Engineer: The target is the DUF4913 domain-containing protein from Rhodococcus opacus: MNPDGPTPVDVAELLDRIADLEKRLAATGDRQDMFAQALDAFEGAVHSAAAVDVAALAADDKDDTEQDRQPEKIDMAVLYDWVHTHVGKWAQRKIPRSATGTSGMRWCPWWFQHPEAVSRFEALRRAWTVCVRAKDPTAMAVYFRDFYDRTLDALTSETGPFHACSPAGHRDTEFVPIAEPPWEGDPHGPTHTDDVPSRSA

The starting nanobody, numbered sequentially, is: QVQLQESGGGLVQPGGSLRLSCAASGSTSSIDVYGWYRQAPGKQRELVAAIISGGITSYADSVKGRFTISRDNAKNTVYLQMNSLKPEDTAVYYCTASVDGGTTVYWGQGTQVTVSS

Here is the predicted structure of the unmutated complex.
């Protein structure tokens, strides 16, 4: 029995399939247009919210003198209490008891001995301060989705700053610095200094 | 720059007590956290106690209830009172001072504590 070759082409069936594919392509284009419009609206909302947030922060600064402004200095006592209250006392995460031979989340009870953790928690605390006082009832949902979860995931990653630590204690380990590409900047760009790591303990 | 000078180490019998001192000099107003580390021979350094600016203290489980960290702000000196000492507390003890959110950590020279009968 001869195994038949391809079935004879039905022109009407092919035309129907082409029409269906064209309809699907148009619907995909419409969805892409909707997403582009939604992204444009979202960018507008983010820029307006950022402008309002900046204006609110500037208004808070209107009563201050320049001597009262201490941007970027971290108050470690405030930060420690905040992390204790808003992360340590209520967050429910499964954390292995030992770092050795264990995959999963990492935690250090001495998180403040990790500069990356200090910086990330301070940024989180500042975001929390804005979100908890916002009039928008969804602000705290955004806080958890965009700031809290991302901060905790970064810190507790097996490759994060706590990778050698466990609830039993802090291990003081060095990270290999991330290599940077060569930079040919303008005269006002960053100054290249090879010995920066040797200036600190 | 911050300079740290430890003192008060020595030989003590099990169950005894020692008080370590760490005198800080230099840019001490910028210090965020004082810590005491220890390192036993052949082991990695471990943080045993810390005192944060504002007086908050934290201890490793192995020393909690036996060790007390305290600070005298007027003298820029941090103390570690070690009570009920055990042979496993034998180590070189290092004072540390962290500034700039932990970006820079200054270390003392270390002082030997030996707990032996």
């Amino acid at each position: 029995m001869n195994p038949d070759g391809p079935t004879p082409v039905d022109v009407a069936e092919l035309l129907d399939r082409i029409a269906d594919l064209e309809k699907r392509l148009a619907a995909t284009g419409d969805r892409q247009d909707m997403f582009a419009q939604a992204l444009d609206a979202f960018e507008g909302a983010v820029h307006s919210a950022a402008a309002v947030d900046v204006a609110a922060l500037a208004a808070d600064d209107k009563d201050d003198t320049e001597q009262d402004r201490q941007p970027e200095k971290i108050d470690m006592a405030v930060l420690y209490d905040w992390v204790h209250t808003h992360v340590g006392k209520w967050a429910q995460r499964k954390i292995p008891r030992s770092a050795t031979g264990t995959s999963g989340m990492r935690w250090c009870p001495w998180w403040f001995q990790h500069p990356e953790a200090v910086s990330r928690f301070e940024a989180l605390r500042r975001a929390w301060t804005v979100c908890v006082r916002a009039k928008d009832p969804t602000a705290m949902a955004v806080y958890f989705r965009d700031f809290y979860d991302r901060t905790l995931d970064a810190l507790t990653s097996e490759t994060g700053p706590f990778h050698a630590c466990s609830p039993a204690g802090h291990r003081d380990t060095e990270f290999v610095p991330i290599a940077e590409p060569p930079w040919e900047g303008d005269p006002h760009g960053p100054t290249h200094t090879d010995d920066v790591p040797s200036r600190s303990a | 720059q911050v300079q740290l000078q430890e003192s008060g180490g020595g030989l003590v019998q099990p169950g005894g007590s020692l008080r370590l001192s760490c005198a800080a000099s230099g840019s001490t107003s910028s210090i965020d956290v004082y810590g005491w580390y220890r390192q036993a021979p052949g082991k990695q350094r471990e943080l045993v106690a810390a005192i944060i600016s504002g007086g908050i203290t934290s201890y490793a489980d192995s020393v909690k209830g036996r060790f007390t960290i305290s600070r005298d702000n007027a003298k820029n000196t941090v103390y570690l009172q070690m009570n009920s000492l055990k042979p496993e507390d034998t180590a070189v003890y290092y004072c540390t001072a962290s500034v700039d959110g932990g970006t820079t950590v200054y270390w003392g020279q270390g002082t030997q504590v030996t707990v032996s009968s």

All structures and binding outcomes here are computational estimates, and none has been measured.

What happens with I52Y? The binder's Ile52, in CDR2, rests against the target's Met76, Tyr80 and Phe112.

Analyst: The mutant underperforms in silico and has no reliable pose. Tyrosine may be too bulky for the space among those hydrophobic side chains. The starting design remains the parent sequence.

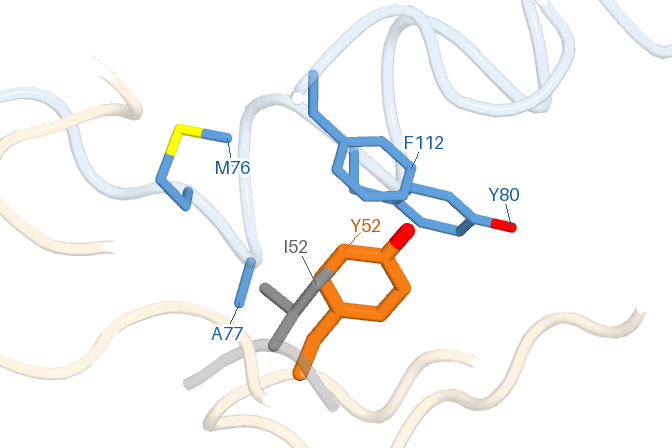
I52Y near the target's Met76, Tyr80 and Phe112, with the old side chain gray, the new one orange and target residues blue. These views use one predicted model apiece and draw its polar contacts as dashes; a bond that most other predictions lack is treated as absent in the text.

Engineer: What about G102N with Y106E, both in CDR3? Gly102 grazes the target's Pro115, and Tyr106 has no consistent target contact.

Analyst: The calculation disfavors the pair, so neither is kept. The binding geometry becomes uncertain. Losing glycine's flexibility or tyrosine's ring could disturb the loop, but the two effects can't be separated.

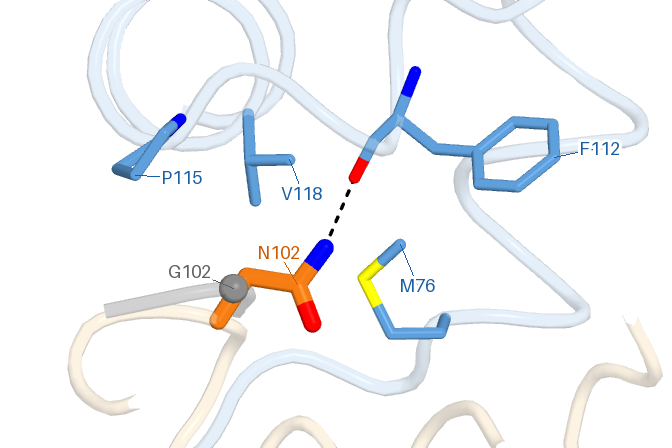
G102N with the target's Phe112, Pro115 and Val118.

Engineer: How do Y59E in CDR2 and G101Y in CDR3 fare? Tyr59 brushes the target's Trp110, while Gly101 lightly touches its Pro115 and Val118.

Analyst: They give a predicted gain, and both enter the parent sequence. Tyr101 hydrogen-bonds to the target's Ile74 backbone and packs against Ile74, Met76 and Val118. Glu59 only brushes Trp110, and the binder's Tyr37 loses contact with the target's His170. The new contacts suggest Tyr101 matters more, though this mutant doesn't isolate it.

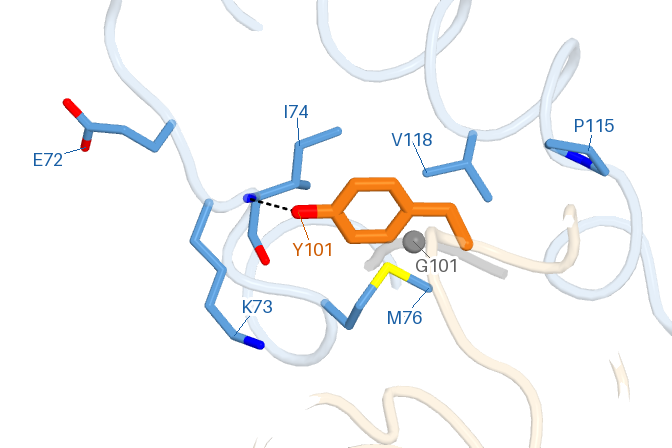
G101Y with the target's Ile74, Met76, Pro115 and Val118.

Engineer: Suppose E59Y is combined with Y101A, changing both that light Trp110 contact and the tyrosine on the target's Ile74, Met76 and Val118.

Analyst: That mutant is inferior by the score and is dropped. The pose shifts, and Ala101 reaches only Val118. A methyl group probably can't span this patch, and it has no hydroxyl, although position 59 changes too.

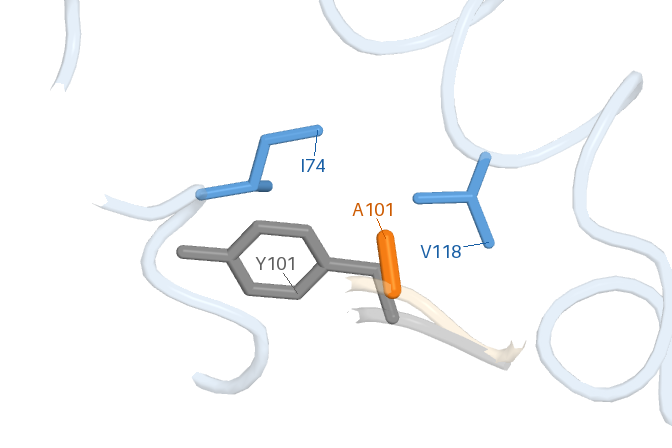
Y101A with the target's Ile74 and Val118, the old binder laid onto the new pose.

Engineer: In the parent sequence, Asp32 of CDR1 forms a salt bridge with the target's Lys73. What does D32Y do?

Analyst: It brings a large predicted loss, with no dependable pose, so Asp32 stays. Tyrosine removes the negative charge paired with the lysine and adds bulk, and either could be responsible.

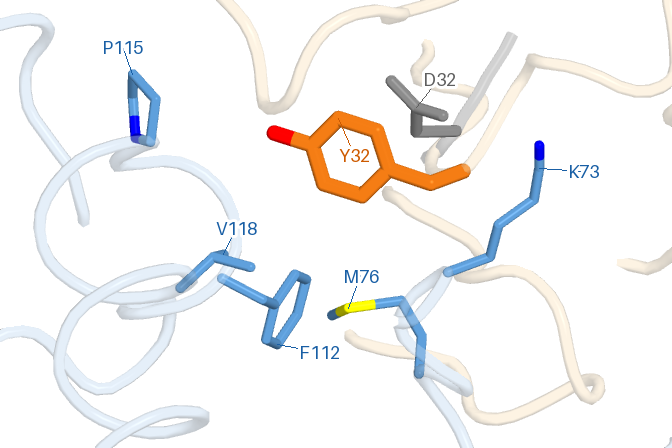
D32Y with the target's Lys73, Met76 and Phe112.

Engineer: And Y101F alone? Tyr101 has the hydrogen bond to the target's Ile74 backbone as well as its ring packing.

Analyst: The calculation strongly disfavors it, and the binder can't be placed with confidence. Phenylalanine lacks only the hydroxyl, so that group, probably through its hydrogen bond, appears to anchor the loop. Tyrosine is retained.

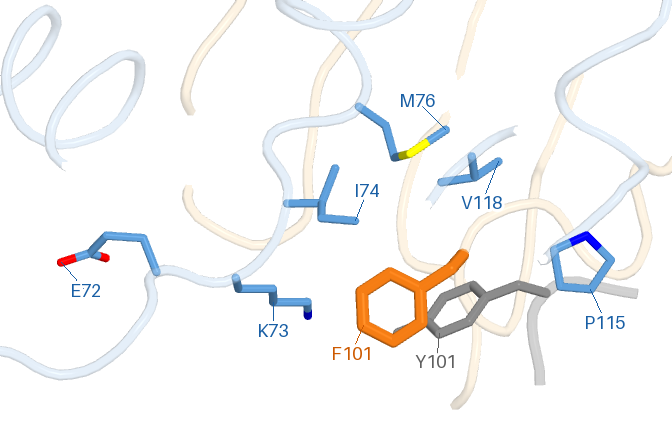
Y101F with the target's Ile74, Met76 and Val118.

Engineer: How does I52L compare, where isoleucine meets the target's Met76, Tyr80 and Phe112?

Analyst: It underperforms in silico, so isoleucine stays. Leucine touches the same residues, and the contacts alone don't explain the loss. Taken with the tyrosine result, it suggests that isoleucine's size and branching matter beyond hydrophobicity.

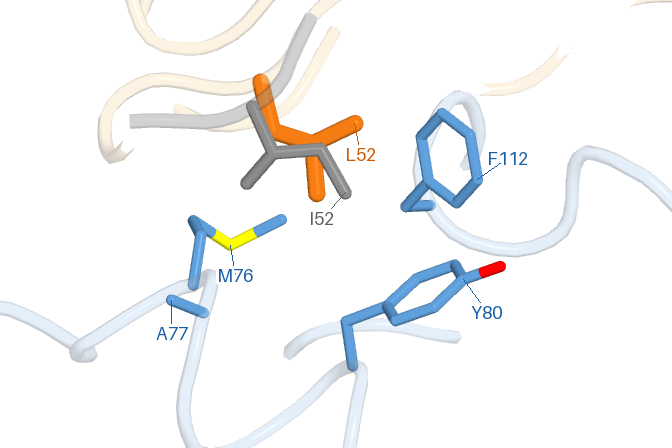
I52L with the target's Met76, Tyr80 and Phe112.

Engineer: What about Y106G, at the CDR3 tyrosine that makes no lasting target contact?

Analyst: The mutant is far inferior by the score, lacks a trustworthy pose and is set aside. No lost target contact accounts for this. The ring may support the binder's own loop, which would also fit the earlier mutant carrying glutamate here.

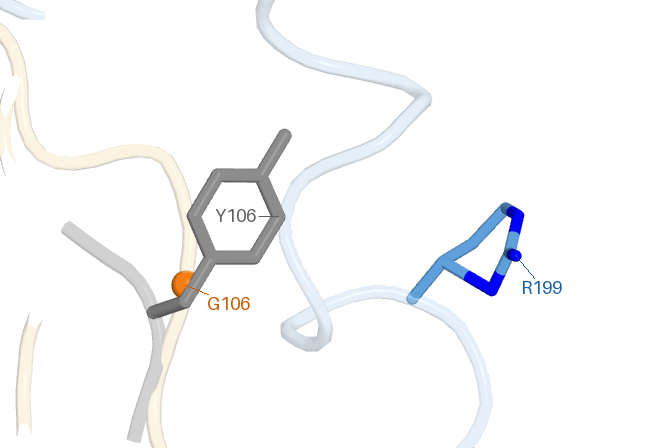
Y106G with the target's Arg199.

Engineer: Take V33M with Y101F. Val33, in CDR1, lies against the target's Phe112, and Tyr101 bonds to its Ile74 backbone.

Analyst: The predicted loss is large, and the parent sequence stands. No convincing pose emerges. Y101F does this by itself, so little can be concluded about methionine at 33.

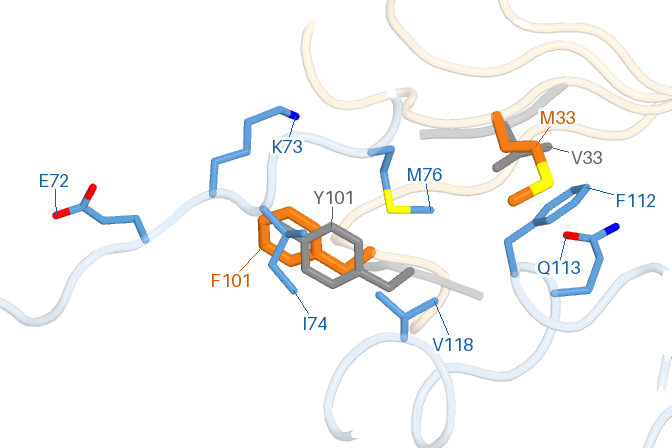
Y101F and V33M with the target's Ile74, Met76, Phe112 and Val118, the mutant laid onto the earlier design's pose.

Engineer: And G54I with Y101F? Gly54, in CDR2, just reaches the target's Ala77, while Tyr101 holds the Ile74 patch.

Analyst: This pair underperforms badly in silico and is discarded. Its placement is again uncertain. The missing hydroxyl could account for that, leaving the effect of Ile54 unknown.

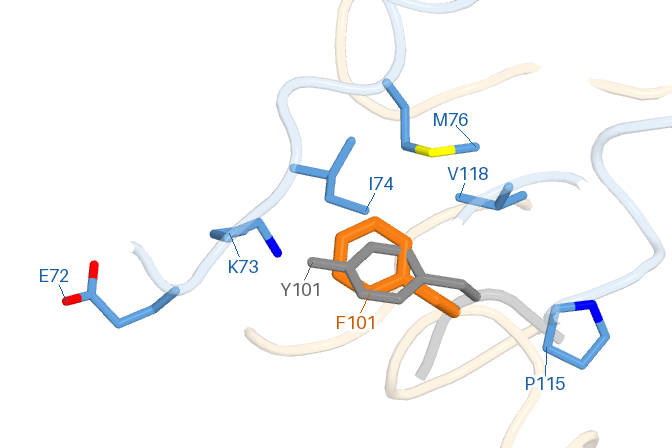
Y101F with the target's Ile74, Met76 and Val118, the mutant laid onto the earlier design's pose.

Engineer: What comes of S53T with G54S in CDR2? Ser53 skims the target's Met76 and Ala77, and Gly54 skims Ala77.

Analyst: They are disfavored by the calculation, so neither carries forward. Thr53 has no stable target contact, and Ser54 still only skims Ala77. The turn may prefer its smaller residues, but either mutation could be the cause.

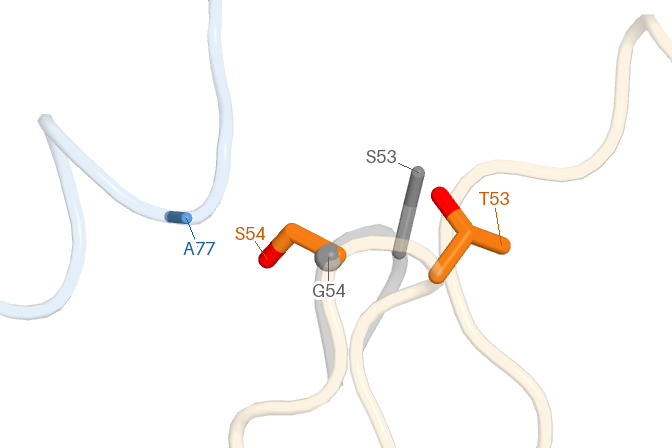
S53T and G54S with the target's Ala77.

Engineer: Ser98 in CDR3 hydrogen-bonds to the target's Gln113. How does S98N do?

Analyst: It is superior by the score and joins the parent sequence. Asn98 bonds to the same glutamine, so no new partner explains the gain. Its longer amide side chain may offer better hydrogen-bond geometry.

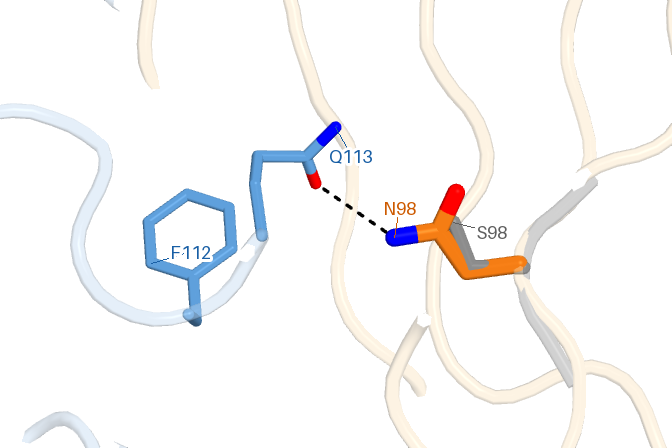
S98N with the target's Phe112 and Gln113.

Engineer: Consider V33S with Y101R. Val33 contacts the target's Phe112, and Tyr101 its Ile74, Met76 and Val118.

Analyst: The result is a large predicted loss, and both are rejected. Ser33 leaves Phe112 and only grazes the target's Gln113. Arg101 packs against Ile74, Val118 and Ser119 and hydrogen-bonds to Ser119, but loses Met76 and the backbone bond. The new polar contact apparently can't compensate, though the blame can't be divided between the mutations.

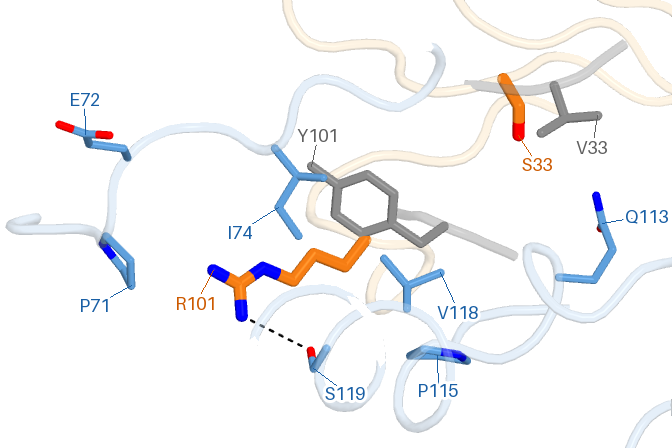
Y101R and V33S with the target's Ile74, Gln113, Val118 and Ser119.

Engineer: What about S58P in CDR2 with D100E in CDR3? Ser58 sits against the target's Trp110, and Asp100 hardly touches its Pro115.

Analyst: This mutant outperforms in silico and becomes the parent sequence. Pro58 packs against the target's Tyr80 and Phe112 as well as Trp110. Glu100 remains marginal at Pro115, and the binder's Tyr37 loses its hydrogen bond to the target's Gln113. Proline's nonpolar ring plausibly suits this aromatic cluster, but neither mutation is tested alone.

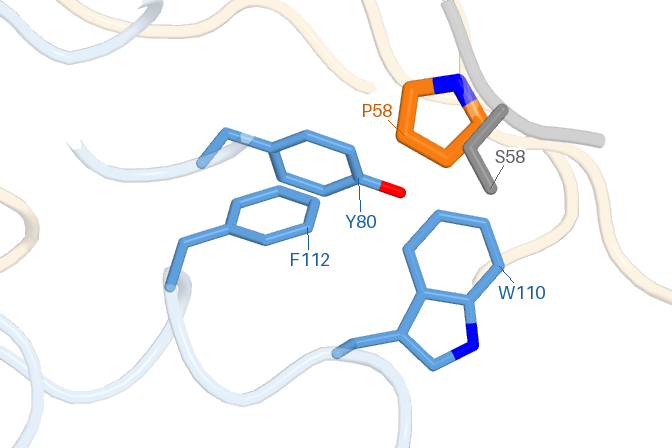
S58P with the target's Tyr80, Trp110 and Phe112.

Engineer: And E59Y by itself, where glutamate brushes the target's Trp110?

Analyst: The score is essentially unchanged, so Glu59 stays. Tyrosine makes the same faint contact. Position 59 seems to matter little, which supports G101Y as the source of their earlier joint gain.

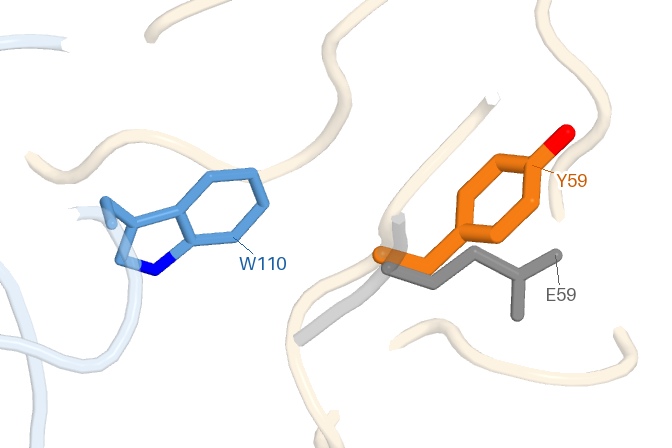
E59Y with the target's Trp110.

Engineer: Which design is best overall?

Analyst: The one carrying S58P, Y59E, S98N, D100E and G101Y. The calculation favors it over the start by a wide margin, with moderate confidence in the interface. Its sequence is: QVQLQESGGGLVQPGGSLRLSCAASGSTSSIDVYGWYRQAPGKQRELVAAIISGGITPEADSVKGRFTISRDNAKNTVYLQMNSLKPEDTAVYYCTANVEYGTTVYWGQGTQVTVSS

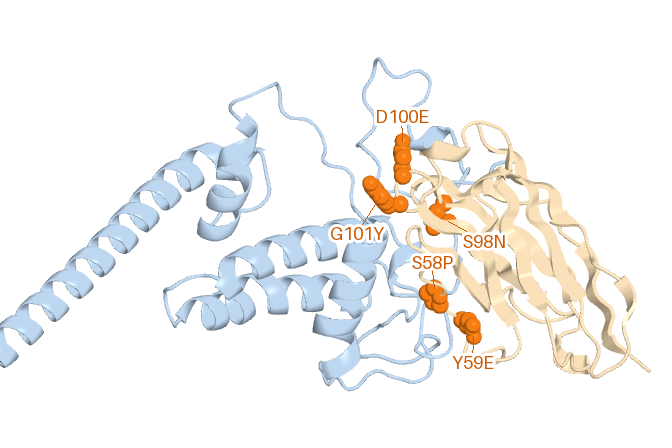
The whole final complex, target pale blue and binder pale orange, with side chains that differ from the start as orange spheres.

Engineer: What does this target want from a binder?

Analyst: The predictions favor compact nonpolar side chains on the target's Met76, Ala77, Tyr80, Trp110 and Phe112. The binder covers that surface with Val33, Leu47, Ala50, Ile52, Ile56 and Pro58, and isoleucine is preferred at 52 over leucine or tyrosine.

In CDR3, they favor tyrosine at 101, with a ring for the target's Ile74, Met76 and Val118 and a hydroxyl for the Ile74 backbone, and asparagine at 98 for the target's Gln113. In the framework, Arg45 forms a salt bridge with the target's Asp172, which Tyr37 and Trp107 also contact, while Gln44 meets the target's Arg171. Those framework positions are untested by mutation.

The predictions argue against removing the hydroxyl at 101, putting tyrosine at 32 or enlarging 53 and 54 together. They also favor keeping Tyr106, even though it makes no consistent contact with the target.